Editing a minibinder against a bacterial tetratricopeptide repeat protein

The target is a tetratricopeptide repeat protein, or possibly one domain of it, from a candidate phylum of bacteria.

Target sequence: MNDAIERILLIRENREPGNEALLLYARTLSLRESGAADSAAATAREGLARFPNARIRYHWQYLLAEVARERGDHLAAIRYALMVADSTSKSRLVPYALKLAGDEIVLMGDDPAKALRLYQALLERYPASPLAPPVRAQVMEIRRKLQL

The starting design, a 72-residue minibinder with two helices: DDDDEDEDEIDMILDDIEVLMAKLLVLYYKLFERRSSSSSSSDDDEEKLIAKMASAESQLRALIKRLDAMLQ

The predicted pose of the binder on its target:
Amino acid sequence: MNDAIERILLIRENREPGNEALLLYARTLSLRESGAADSAAATAREGLARFPNARIRYHWQYLLAEVARERGDHLAAIRYALMVADSTSKSRLVPYALKLAGDEIVLMGDDPAKALRLYQALLERYPASPLAPPVRAQVMEIRRKLQL
Amino acid sequence: DDDDEDEDEIDMILDDIEVLMAKLLVLYYKLFERRSSSSSSSDDDEEKLIAKMASAESQLRALIKRLDAMLQ
């Protein structure tokens, strides 16, 4: 148990500043798991405000997208998801964020072309992702409905 | 170039390690609370908690091994 933790603490001392962002993210996860979604979101916003360059920042943004989706706040969900997916982000969350944003745009129903662009970006950039097969099916279904 | 791709992979592994460390912290706190409680709640729940910790530790060990290989 402790061997792996000891090794990571050694690596962190060489590559990462202190533990405050990690502890705040652990708090975010605990609140999310307990079903306290609003408290988890508040903690994630605190994390982004206090640690805007933390390695974990994309996980706070993705959690905020998830909570916004659960609340039916499509625009907020899309905005947070695109912050994760935007630019040169190398986070493993990028394909999940692209799918989340595309799905929320589909639910809004007013810009299927934008949803298709996000799905196609996922398929092009992450062809081996476990998300690729269901996203291909969604793309085909949207195109079928739009007769494209 | 190749160096940029290696740095990106290292950053992804370090991100995964951060997430697993946070998950282990949550699990440790839950285990501490259960053992500090005078409640005799289910041993089955503690076994599930310990199994989650072991799984997270195994994943963490694999990531550290991969990171070590990349830093050689």

The site is mostly helical. It includes nonpolar target residues such as I8, L22, L23 and A26, polar ones such as R7, E33 and H59, and loops carrying R55, K90, S91 and R92.

Nothing here is measured in a lab: structures and outcomes alike are computed. Each candidate is made from the running best and compared with it, and all edits are to the binder.

1. What does A22V do in the first helix? Result: a large predicted loss. A22 sits against target Y25 and A26, and with valine the binder has no reliable placement. The likely reason is that the helices meet too closely here for a branched side chain.

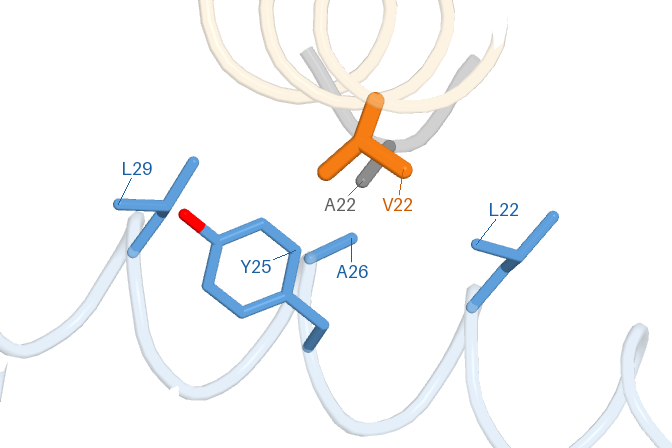
A22V with target L22, Y25, A26 and L29; close-ups show the old side chain in gray, the new one in orange and target residues in blue. Dashes in these pictures mark polar contacts in a single prediction; the text counts only contacts that most of the models share.

2. How do V19Y and L67Y fare together? Result: the pair is predicted to weaken binding. V19 rests on target H59, while L67, in the second helix, has no consistent contact. The new complex is too uncertain to read. Tyrosine may crowd H59, but neither edit is tested alone.

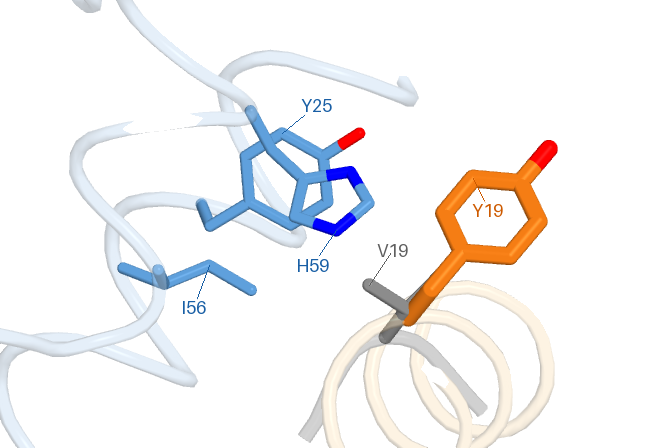
V19Y with target Y25, I56 and H59.

3. What about a larger side chain, with L14W? Result: the edit is predicted to be neutral. Tryptophan lies against target R55 just as leucine does, so the extra bulk seems to be accommodated without adding anything. The starting design remains the running best.

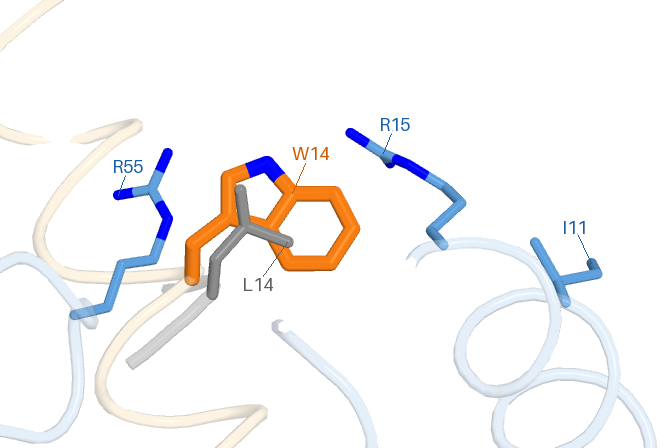
L14W with target I11, R15 and R55.

4. And a positive charge at the same position, L14K? Result: this is computed to be favorable, and it becomes the running best. Lysine still leans on target R55, despite their like charges. Meanwhile, binder E18 trades its salt bridge with target R12 for one with R55. That new pairing may outweigh the repulsion.

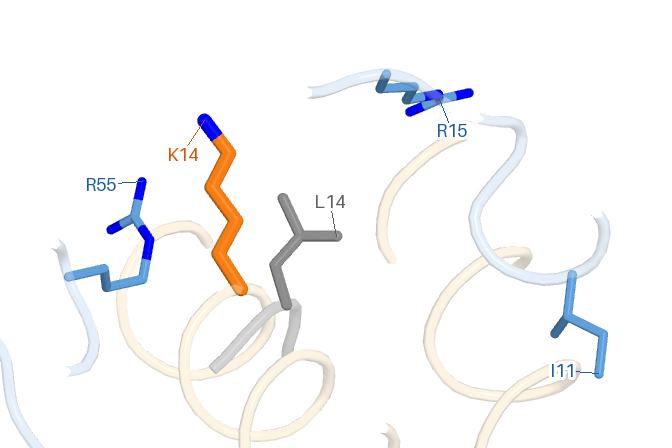
L14K with target I11, R15 and R55.

5. What happens with E18K and L60F? Result: the candidate is predicted to bind far worse. The salt bridge from position 18 to target R55 disappears, and lysine only grazes target L22 and I56. The binder shifts, with D11 and K14 losing R55 while D15 pairs with it. Position 60 has no lasting contact either way, so the charge reversal is the likelier cause.

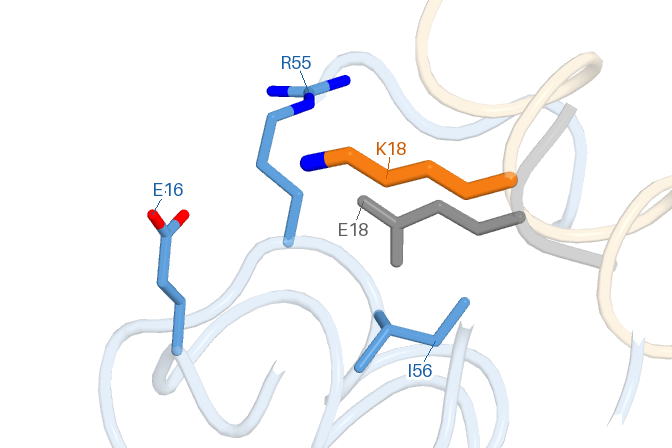
E18K with target E16, R55 and I56.

6. How does the set D15M, V19S, A22Y and V26M do? Result: it is predicted to be strongly deleterious. In the running best, D15 hydrogen-bonds to target H59, V19 touches the same residue, and A22 and V26 cover target Y25, A26 and S30. No convincing complex emerges after the edits. Crowding at position 22 would fit candidate 1, though any of the four could contribute.

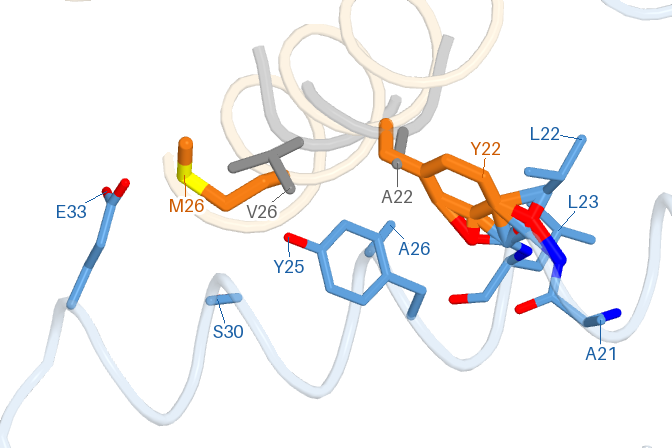
A22Y and V26M with target A21, L22, L23, Y25, A26, S30 and E33.

7. What do E18K, V26N, E57D and R61L do across both helices? Result: a large predicted loss, with no dependable binding position. The edits disturb E18's salt bridge to target R55, V26's packing on target A26 and S30, and E57's salt bridge to target R7. R61 has no regular partner. Their separate effects are unknown.

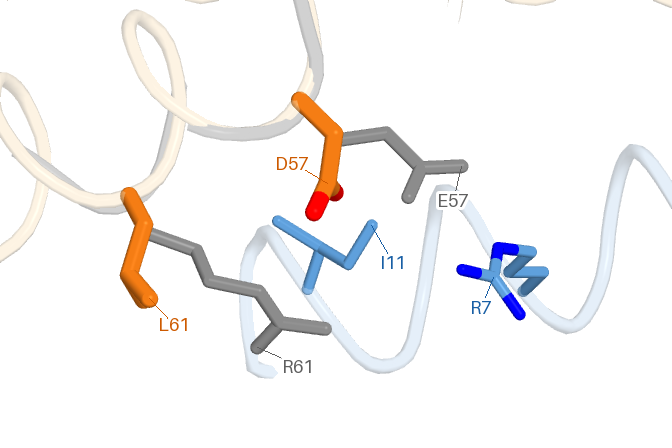
E57D and R61L with target R7 and I11, the candidate laid onto the earlier design's pose.

8. Does L25M make a difference? Result: predicted binding is about the same, and the edit is not kept. Leucine touches target I8 and A26, and the more flexible methionine also reaches L9, L22 and L23. This nonpolar patch appears to accept either, and wider contact alone brings no predicted gain.

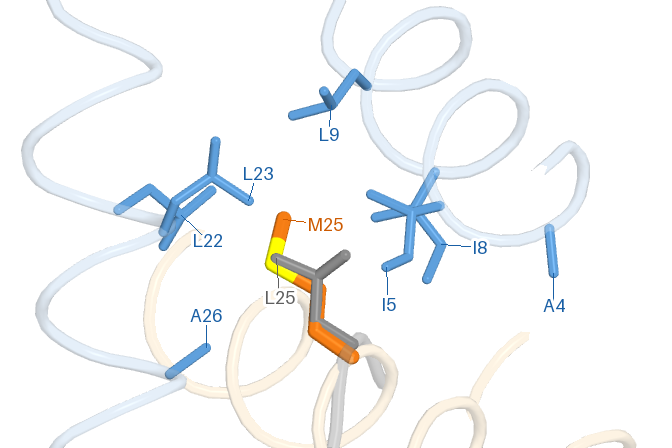
L25M with target A4, I5, I8, L9, L22, L23 and A26.

9. What does L60W do in the second helix? Result: it is computed to be neutral. Leucine has no stable contact with the target, and even tryptophan only brushes target D3. The position probably lies too far out to matter much.

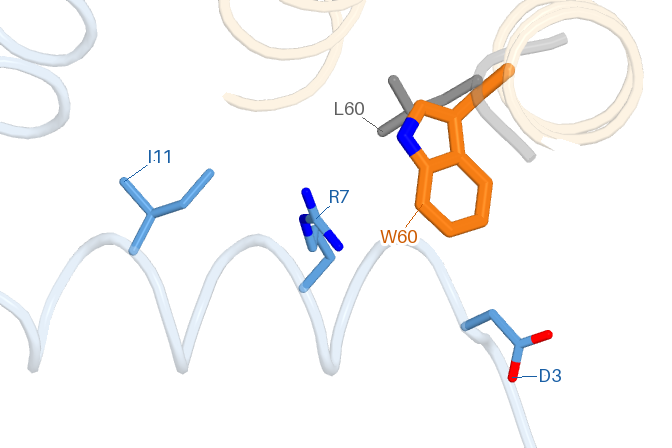
L60W with target D3, R7 and I11.

10. How do M12D and D15Q fare? Result: the pair is predicted to weaken binding sharply. M12 lies against target R92, whereas the short aspartate scarcely reaches K90, S91 or R92. Glutamine keeps the hydrogen bond to target H59 and adds contact with R55, but gives up a negative charge. Binder R66 also ends up near target R92, a like charge. Lost packing and altered charges may both matter.

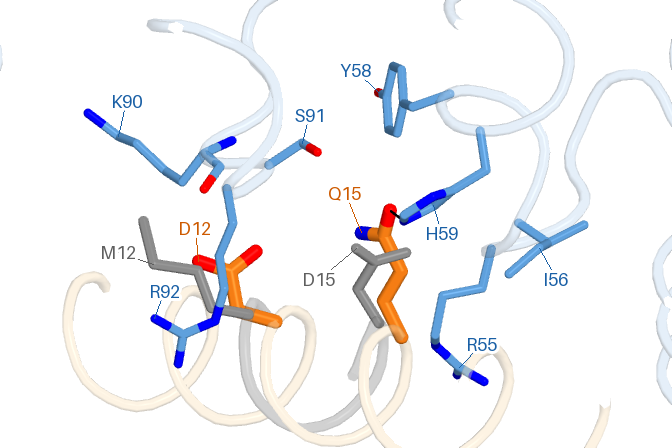
D15Q and M12D with target R55, I56, Y58, H59, K90, S91 and R92.

11. What is the effect of E18T? Result: it is computed to be unfavorable. Glutamate packs and forms a salt bridge with target R55, while the shorter, uncharged threonine touches target I56 instead. As a single edit, this is the clearest evidence that the glutamate matters, probably through that bridge.

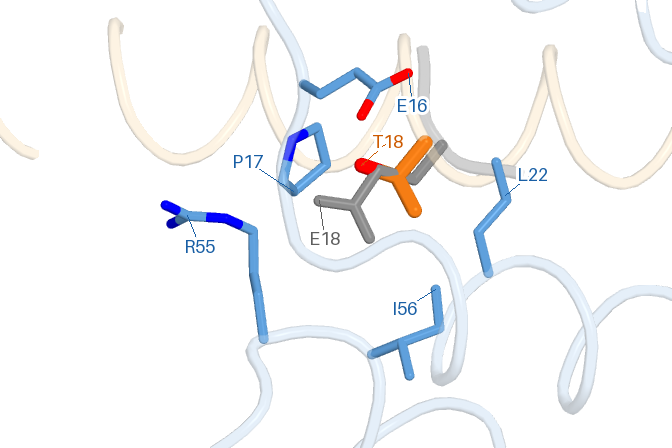
E18T with target E16, P17, L22, R55 and I56.

12. What about I17M, one position earlier? Result: no real change in predicted binding. I17 touches target I8 in the starting design, but has no persistent contact in the running best. Neither does methionine, which probably explains why the swap matters so little.

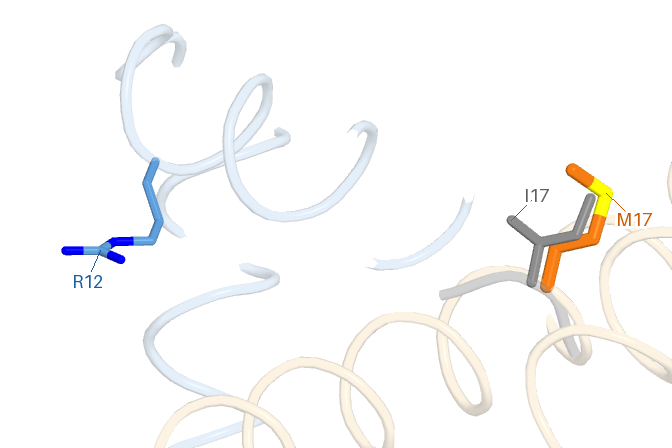
I17M with target R12.

13. How does the binder respond to Y28D and R61I? Result: it is predicted to bind worse. Y28 covers target A4 and I8, while aspartate makes only glancing contact with target R12. Isoleucine at 61 comes just within reach of target A4, I5 and I8. Taking an aromatic ring off a nonpolar surface is a plausible cause, though the edits are not separated.

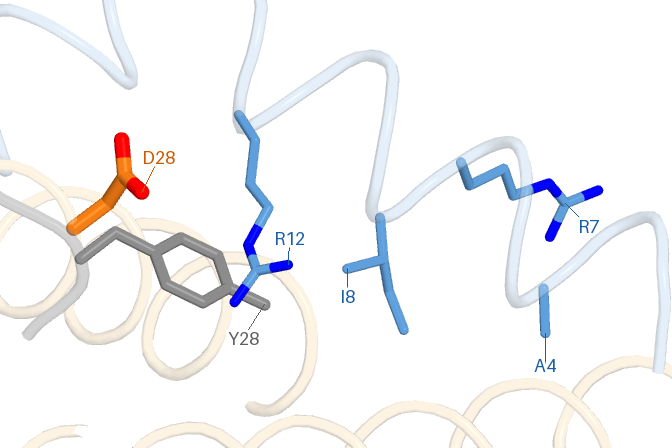
Y28D with target A4, R7, I8 and R12.

14. What comes of pairing E18K with L71D? Result: the combination is computed to be very unfavorable, and the binder's placement becomes uncertain. L71 has no settled target contact, whereas E18 pairs with target R55. All three candidates containing E18K show large predicted losses, which points to the charge reversal, although it always comes with other edits.

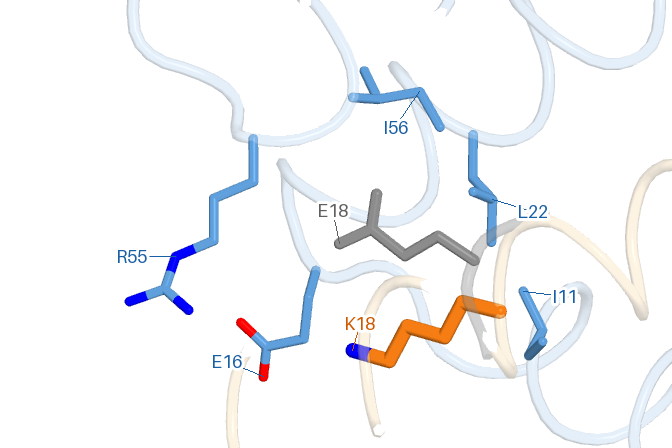
E18K with target I11, E16, L22, R55 and I56.

15. What do M12E, E18F, L25K and V26I do together? Result: they are predicted to be strongly deleterious, leaving no trustworthy complex. The original residues touch target R92, R55, I8, A26 and S30. Phenylalanine cannot form a salt bridge with R55, and lysine brings a charge to the nonpolar patch. Either could be costly, but neither is isolated.

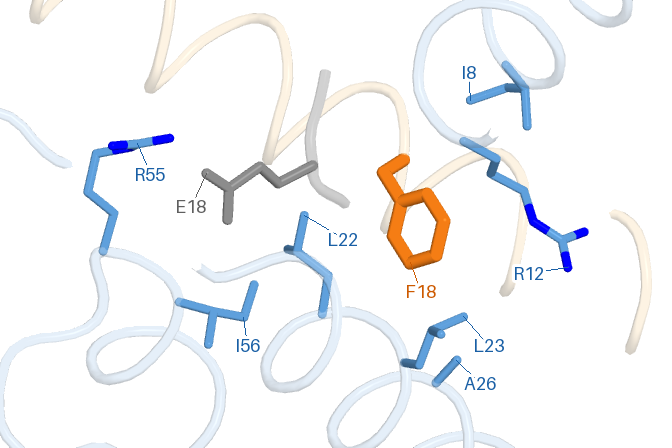
E18F with target I8, R12, L22, L23, A26, R55 and I56.

16. How do two glutamates, D15E and I64E, fare? Result: they are predicted to strengthen binding, and both enter the running best. One carbon longer than aspartate, E15 keeps the hydrogen bond to target H59, adds others to S91 and the R92 backbone, and packs against R55. Position 64 goes from no regular contact to a salt bridge with target R7. Binder E9 also pairs with target R92, although binder R66 comes near that same positive charge. Both edits plausibly help, in unknown shares.

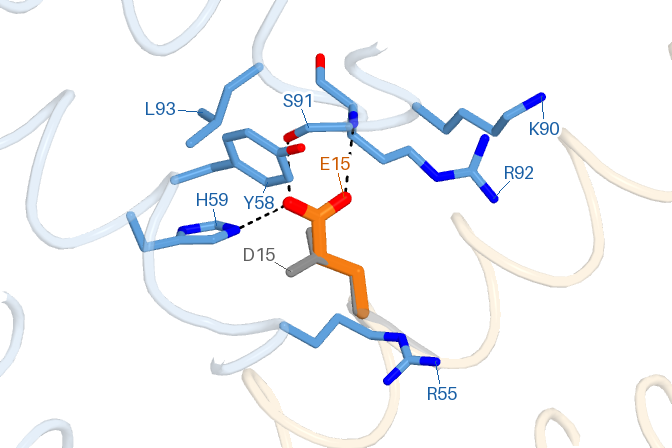
D15E with target R55, Y58, H59, K90, S91, R92 and L93.

17. What happens with D11E, M12L, L25M and M53I? Result: the set is predicted to be beneficial, and all four edits join the running best. D11 by now hardly reaches target R55 or K90, while the longer E11 forms a salt bridge with R55. L12 keeps methionine's contact with target R92 and adds S91. M25 adds target I11 to leucine's contacts with I8, L22, L23 and A26. Binder positions 50 and 53 lose touch with target M1, and binder M21 moves from target I11 and L22 to R7. L25M was neutral alone on an earlier design, so the predicted gain may come from the other edits or the combination.

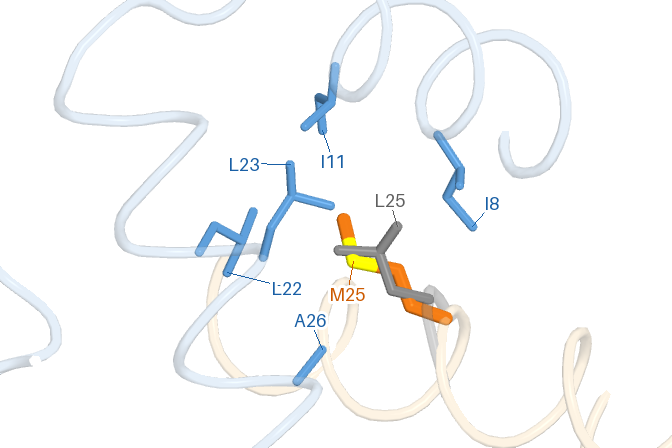
L25M with target I8, I11, L22, L23 and A26.

18. What do the two acidic edits K14D and M21E do? Result: a large predicted loss, so neither is kept. D14 replaces the like-charge contact at target R55 with a salt bridge. E21 leaves target R7, touches L22 and forms a bridge with R15. Elsewhere, binder E64 loses its bridge to target R7, and binder Y28 loses target I5. Those losses may outweigh the new pairs, but the contacts do not settle the cause.

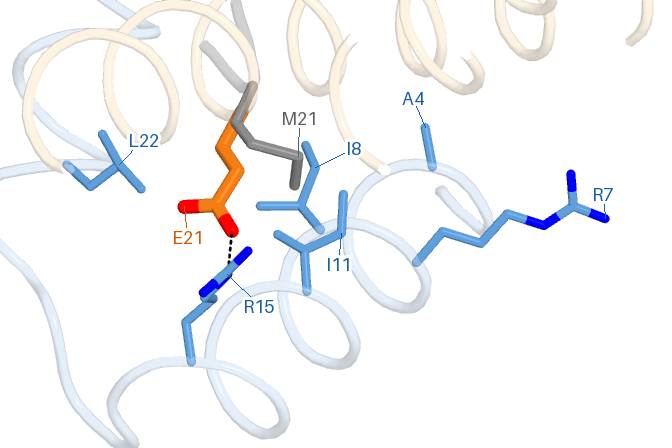
M21E with target A4, R7, I8, I11, R15 and L22.

The overall best is candidate 17, carrying D11E, M12L, L14K, D15E, L25M, M53I and I64E. It is predicted to bind far better than the starting design, with a confidently modelled interface.

Final sequence: DDDDEDEDEIELIKEDIEVLMAKLMVLYYKLFERRSSSSSSSDDDEEKLIAKIASAESQLRALEKRLDAMLQ

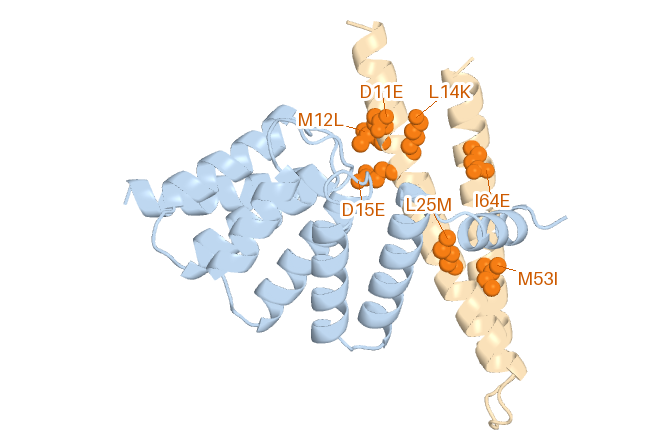
The whole final complex, with the target in pale blue, the binder in pale orange and side chains that differ from the start as orange spheres.

So what does this target want? The predictions favor a binder whose first helix offers acidic side chains to the target's basic loops. Binder E18 and E11 pair with target R55, and E15 hydrogen-bonds to target H59, S91 and the R92 backbone. Binder D8, E9 and D16 meet target K90 and R92, with nonpolar L12 alongside. Lysine is the favored residue among those tried at 14, despite its charge.

Further along, the predictions favor close nonpolar packing: alanine at 22, leucine or methionine at 25, and the original V19, M21, V26 and Y28, though those four were only changed in combinations. Salt bridges from binder K30 to target E33 and binder E64 to target R7 complete the interface.

The predictions argue most directly against enlarging A22 or giving up E18. They also caution, less directly, against charges at 12, 21, 25 and 28, even where a new salt bridge forms. Swaps that stay nonpolar at 17 and 60 are computed to change little.